Engineer: A tryptophan on one of the target's helices lies against the first two helices of our 63-residue minibinder. The target is a DUF2313 domain-containing protein from Paenibacillus.

Target sequence: MYPTIQIPFEFTPFSVMSKTEAKEYYEWFLSIIPQRIELLQEYVELSGSHVQLDFSQDSLISLWEWFIPRIEQKKKTIEEIKEELDLVPDWMRPEVEQNVLKFSRDTETQIIDIGIYFSSVLIHSSNKLKWVVINKPRNHVDVNQPLLAGTGKIRLNPIRVVDVCTARALNDVGNINMLSDLYVWWREKLLNH

Starting binder: MIKLVEKFLKNKKYKRAFEKAISINLTEFAKYLSKVLSSSSSEKDLEENIKILFLDFGIDIDD

Structure prediction before any mutation:
């Protein structure tokens, strides 16, 4: 079982956090980064893997190779599927009706830690990359979430981006370069836009 | 907000971006589109949030 993430205070959904609640969450999130990377490294080692989380681009390749076969899915409830159907345009409904699987809790937690590590590799590569948070506007899709910023206005939500990358991996299981390619693309976007 | 997405599909750049995101992974695109729709309260907000979603799929609509 993969180590869980425990928030030591009451969690308020991001879209309705006060500024004080957002600051508390953000500072806590930054504080656990070293611990989560250490836990990820330890878990990978216990599985018998040679992956070293040394903040290199190459480590993203070996980490992804380790992760792909360990992606776990479970069934959505009927209520979960209905909720998703209510939120999409009619032309998307057939595909949503057929999407009966979601990531397991262990896989979701691993996605968070891989997102944290992915961000840390980016930050290691350039002193222009840093963690930030957007508090306004309140309806920004990433409001009050920890994000990466570079030299411009583009922001990276690394947990969401790795979640998308994990979903893509289900249809391309031999592609161990996906996360490293994502790193190259996002590094260029953050530093040059 | 769903009706506003249909309005964006009339724009050629947005239509192509929707088509590309769907071809990458319709299921995950639908998941995050639903979050964008629930978090947006105006056409401007929706457009900004949809562009962020496209970036998460590796699509820069302003290219």
């Amino acid at each position: 079982m993969y180590p869980t993430i425990q928030i030591p205070f009451e969690f308020t959904p991001f879209s309705v956090m006060s500024k004080t609640e957002a600051k508390e969450y953000y500072e806590w999130f930054l504080s656990i980064i070293p611990q989560r990377i250490e836990l990820l490294q330890e878990y990978v080692e216990l599985s018998g893997s040679h992956v070293q989380l040394d903040f290199s681009q190459d480590s993203l390749i070996s980490l992804w190779e380790w992760f792909i076969p360990r992606i776990e899915q479970k069934k959505k409830t009927i209520e979960e599927i209905k909720e998703e159907l209510d939120l999409v345009p009619d032309w998307m409904r057939p595909e949503v009706e057929q999407n009966v699987l979601k990531f397991s809790r262990d896989t979701e937690t691993q996605i968070i830690d891989i997102g944290i590590y992915f961000s840390s590799v980016l930050i290691h590569s350039s002193n222009k990359l840093k963690w930030v948070v957007i508090n306004k506007p309140r309806n920004h899709v990433d409001v009050n979430q920890p994000l990466l910023a570079g030299t411009g206005k583009i922001r990276l939500n690394p947990i969401r981006v790795v979640d998308v990358c994990t979903a893509r991996a289900l249809n391309d299981v031999g592609n161990i370069n996906m996360l490293s390619d994502l790193y190259v693309w996002w590094r260029e976007k953050l530093l040059n836009h | 907000m769903i009706k506003l997405v249909e309005k964006f599909l009339k724009n050629k750049k947005y239509k192509r971006a929707f088509e590309k995101a769907i071809s990458i992974n319709l299921t995950e695109f639908a998941k995050y589109l639903s979050k964008v729709l629930s978090s947006s309260s105006s056409e401007k907000d929706l457009e900004e949030n949809i562009k962020i979603l496209f970036l998460d799929f590796g699509i820069d609509i302003d290219d």

Analyst: That tryptophan is W91. The binder's third and fourth helices also reach the target's R160, D163 and V164 and its loop from N139 to V141. Every structure and binding outcome here is a prediction from modelling, with nothing measured.

Engineer: Taking each binder swap against the current lead, how would you characterise A30Y?

Analyst: Predicted binding is about unchanged. Alanine in helix 3 only grazes the target's V88 and M92. Tyrosine rests against M92 without evident benefit, so alanine stays.

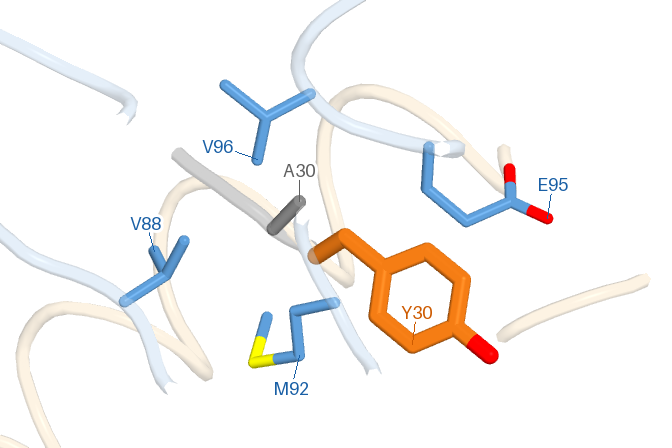
A30Y beside target V88, M92, E95 and V96, with the old side chain gray, the new one orange and target residues blue. Each close-up shows one of several predicted models, with close polar atoms joined by dashes; the description keeps to bonds found in a majority of the models.

Engineer: Does the variant with L55Q and D56P lose affinity?

Analyst: Yes, predicted affinity falls sharply, and both swaps are dropped. Glutamine still meets the target's W186, as leucine does. Proline keeps contact with target R160 and V161 and adds V164, but the salt bridge to R160 goes, and binder D60 no longer lies against target K189. Proline may distort helix 4, though either swap could contribute.

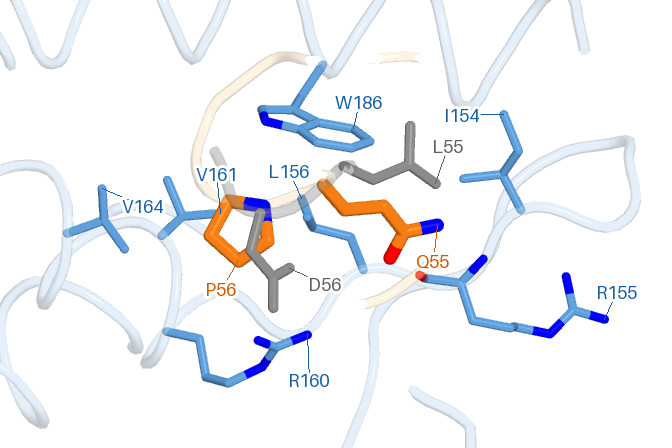
D56P and L55Q near target R160, V161, V164 and W186.

Engineer: Suppose G58I were introduced. What would happen to binding?

Analyst: Probably little, according to the prediction. This loop glycine hardly reaches the target's W185, whereas isoleucine contacts R168, L182 and W185. The added contact brings no clear advantage, so glycine remains.

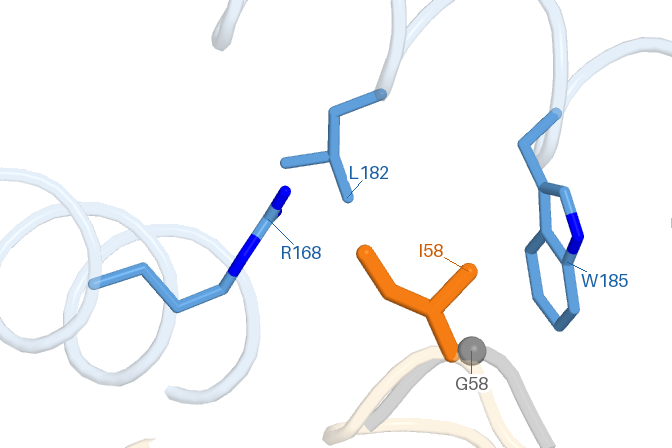
G58I with target R168, L182 and W185.

Engineer: Do Y32K and N49D together compromise recognition?

Analyst: Yes, predicted recognition suffers badly, and neither is kept. In the current lead, Y32 in helix 3 lies against the target's R160 and V164 and hydrogen-bonds to D163. N49 in helix 4 hydrogen-bonds to the target backbone at N139 and V141. The variant cannot be placed reliably, so its contacts are unknown. Losing the ring or the amide's hydrogen-bond donor could each matter.

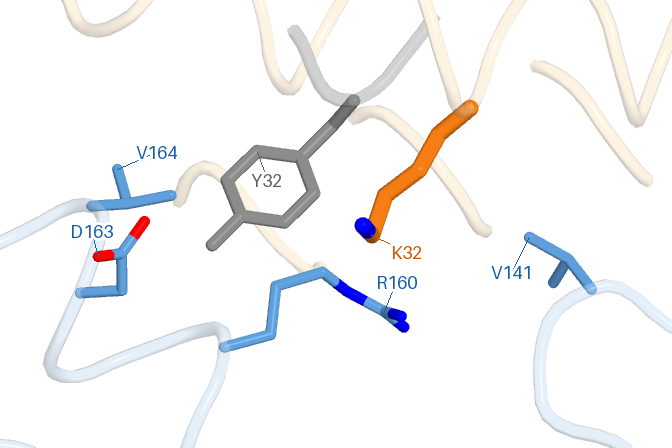
Y32K near target V141, R160, D163 and V164.

Engineer: How would you describe the outcome of T27I?

Analyst: Essentially unchanged binding is predicted. Threonine in helix 3 touches the target's N99, and isoleucine reaches V96 as well. A greasier side chain seems to offer little here, and it is not adopted.

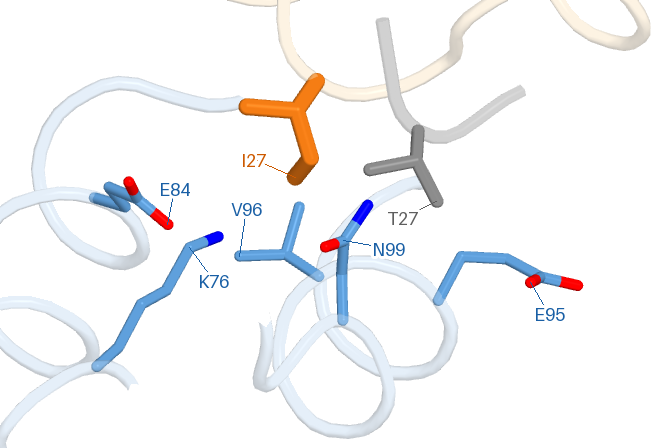
T27I with target E95, V96 and N99.

Engineer: Does the F29I variant lose affinity?

Analyst: Yes, computed affinity drops, so phenylalanine stays. Its ring extends from helix 3 to the target's M92, while isoleucine makes no lasting target contact. Methionine pairs well with aromatic rings, and the shorter side chain probably cannot span the gap.

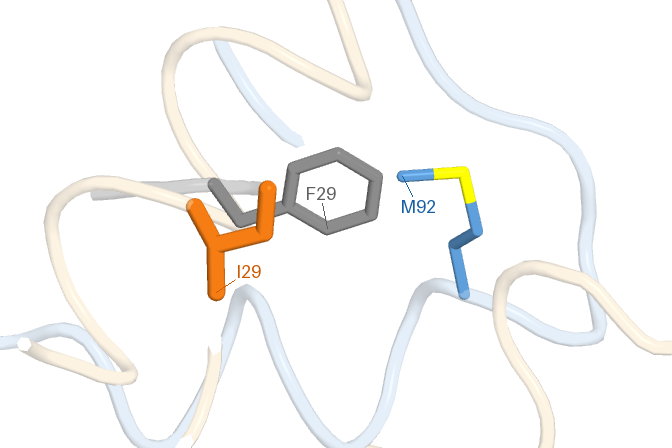
F29I and target M92.

Engineer: Suppose we introduce L53I. What happens?

Analyst: Binding is expected to improve, and this variant becomes the current lead. Leucine in helix 4 has no consistent target contact, but isoleucine settles against the target's R160. Branching nearer the backbone may put its nonpolar surface within reach of the arginine's long side chain.

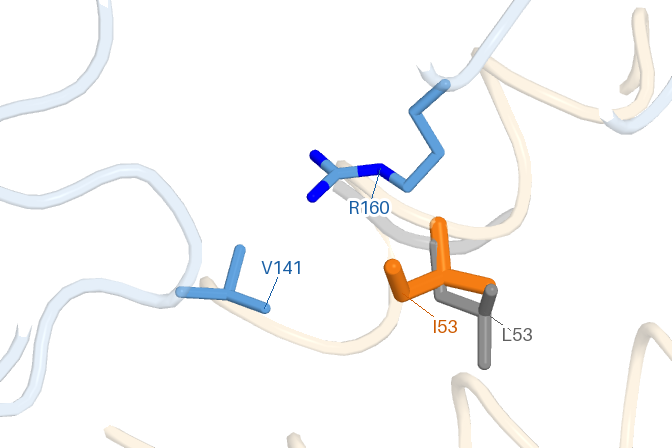
L53I beside target V141 and R160.

Engineer: Does Y32F compromise recognition?

Analyst: No, predicted recognition is about the same. Phenylalanine keeps the contact with target R160 but gives up V164 and the hydrogen bond to D163. Elsewhere, binder K35 and D60 gain contacts with target V141 and W185, while binder N49 leaves target H140. The hydroxyl looks dispensable, though the current lead keeps tyrosine.

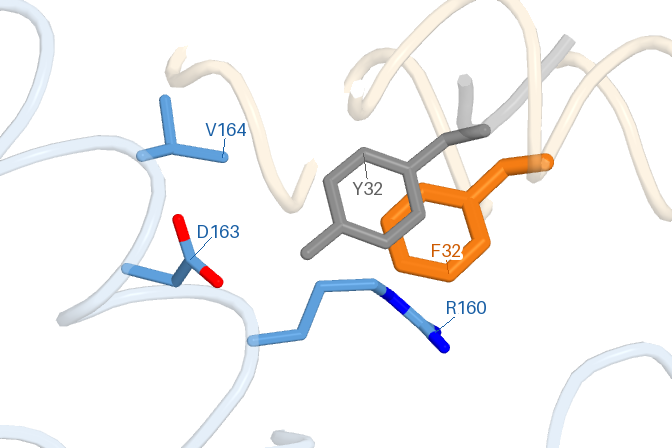
Y32F with target R160, D163 and V164.

Engineer: What is the binding outcome of I52L?

Analyst: Impaired binding is predicted, so isoleucine remains. Both side chains reach from helix 4 to the target's H140 and V141. Binder L33 loses target P89 and binder N49 loses H140, while binder D60 gains target W185. Leucine's shape may shift the fit, but its own contacts don't explain the decline.

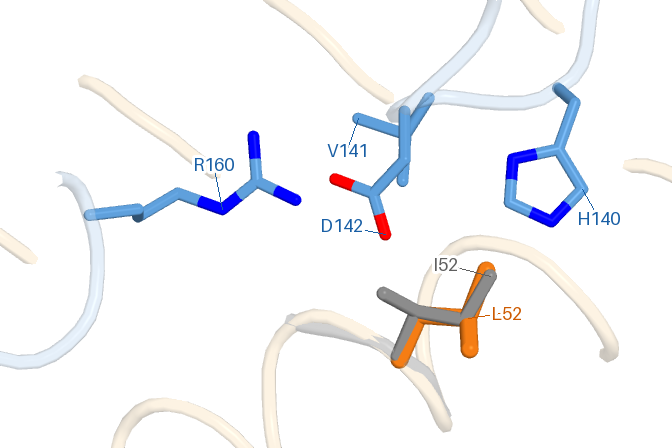
I52L near target H140, V141, D142 and R160.

Engineer: Does the V5F variant give up affinity?

Analyst: No, it gains predicted affinity and becomes the current lead. Valine in helix 1 only brushes the target's W91, whereas phenylalanine rests against it, and binder E6 gains a hydrogen bond to W91. Covering that broad aromatic surface plausibly outweighs binder I22 and L33 losing target W91 and P89, respectively.

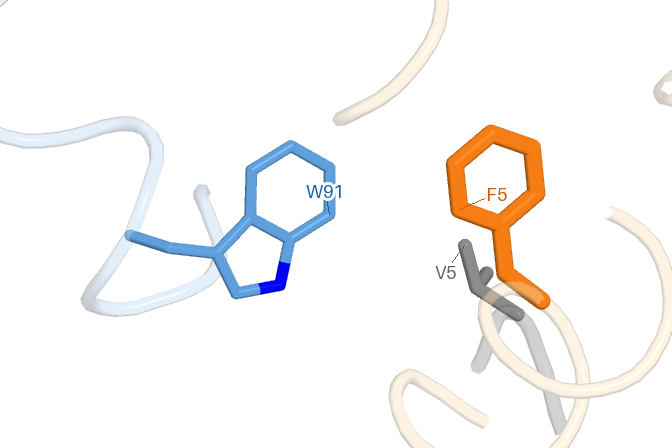
V5F and target W91.

Engineer: Suppose the last residue takes the swap D63N. What follows?

Analyst: Little change is expected, and aspartate stays. It forms a salt bridge with the target's K189, while neutral asparagine only skims K189 and H193. An ion pair at a chain end, where mobility is common, may be worth little.

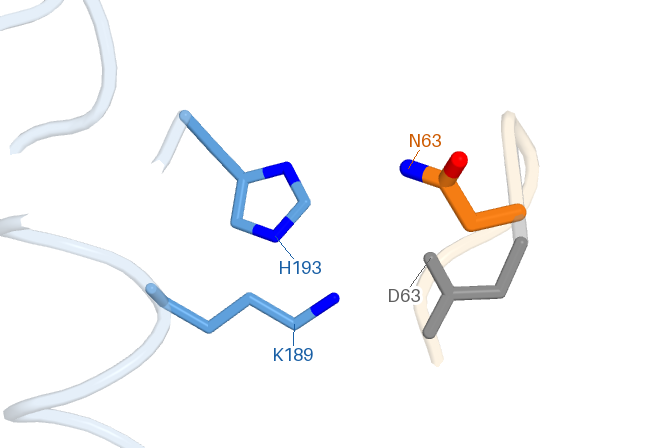
D63N with target K189 and H193.

Engineer: Does D60V compromise recognition?

Analyst: Yes, predicted recognition weakens, so the swap is discarded. This loop aspartate lies against the target's K189 and forms a salt bridge with it. Valine contacts target W185 instead, and binder D63 also loses its bridge. Leaving K189 without an acidic partner probably costs more than the nonpolar contact returns.

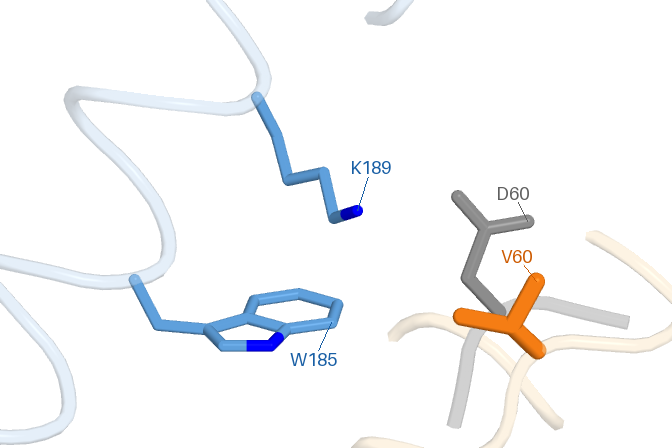
D60V near target W185 and K189.

Engineer: How would you characterise D56S?

Analyst: Predicted binding improves, making this the current lead. Aspartate in helix 4 touches the target's R160 and V161 and forms a salt bridge with R160. Serine keeps only R160, now with a hydrogen bond. A small neutral group may be easier to bury here. This also suggests that the lost bridge alone does not explain the earlier proline variant.

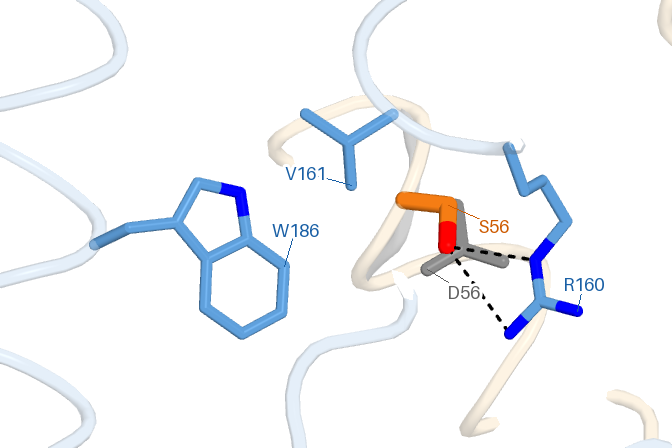
D56S with target R160, V161 and W186.

Engineer: Does the A30V variant lose affinity?

Analyst: No, predicted affinity is roughly preserved, and alanine stays. Valine turns alanine's glancing contacts into firmer ones with the target's E84 and V88. Binder E6, F18 and L26 gain contacts, but binder F5, T27 and Y32 lose target W91, N99 and V164, respectively. The changes may simply cancel.

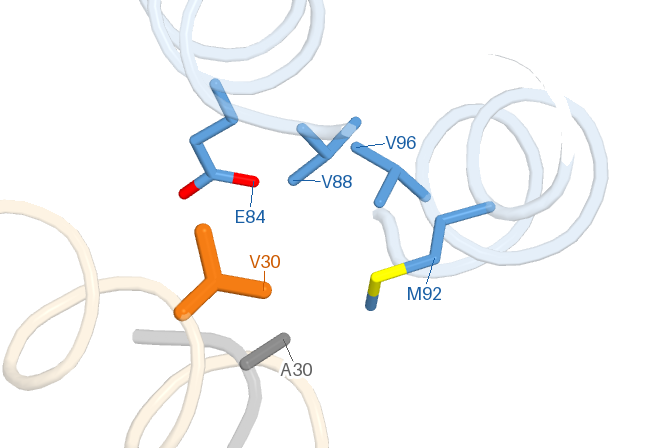
A30V beside target E84, V88, M92 and V96.

Engineer: Suppose S34A and L37E go in together. What would binding do?

Analyst: It is predicted to weaken, so neither is carried forward. In helix 3, alanine meets the target's L87 as serine does. Leucine grazes target L87 and P89, and glutamate only L87. Binder I53 gains target V141, but binder E6 loses W91 and binder T27 loses its hydrogen bond to N99. A charge may suit this nonpolar loop poorly, though neither swap is isolated.

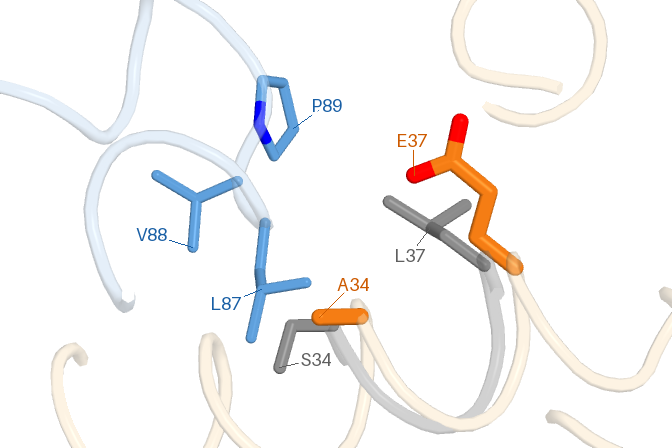
S34A and L37E near target L87, V88 and P89.

Engineer: Do T27A and E28K together compromise recognition?

Analyst: No, predicted recognition improves, and both join the current lead. Alanine still touches the target's N99, without threonine's hydrogen bond. Next to it in helix 3, glutamate contacts target A167 but sits near the like charge of D163. Lysine forms a salt bridge with D163 and lies along V164 and A167. Turning repulsion into attraction is a plausible explanation, but the credit belongs to the pair.

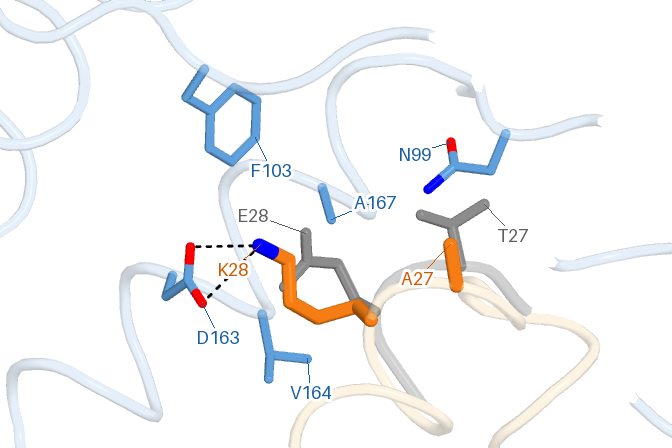
E28K and T27A with target N99, F103, D163, V164 and A167.

Engineer: Which design is best overall?

Analyst: The one combining V5F, T27A, E28K, L53I and D56S. It is predicted to bind far better than the start, with a confidently modelled interface.

Final binder: MIKLFEKFLKNKKYKRAFEKAISINLAKFAKYLSKVLSSSSSEKDLEENIKIIFLSFGIDIDD

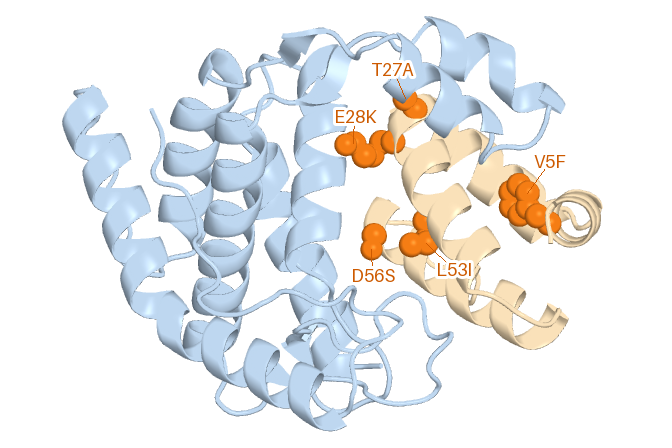
The final complex, with the target pale blue, the binder pale orange and side chains that differ from the start as orange spheres.

Engineer: So what does this target want from a binder?

Analyst: The predictions favor aromatic rings at binder positions 5 and 29, for the target's W91 and M92, although F29 has no steady target contact in the final model. They favor isoleucine at 52 against target H140 and V141, and isoleucine at 53 with a small polar serine at 56 against R160. Position 32 takes either tyrosine or phenylalanine, and N49 supplies hydrogen bonds to the target backbone.

For charge, they favor aspartate at binder position 60 opposite target K189, and lysine at 28, alongside alanine at 27, opposite target D163. Extra bulk at 27, 30 or 58 brings little, as does the charge at 63. They argue against F29I, I52L and D60V, and against the pairs L55Q with D56P, Y32K with N49D, and S34A with L37E.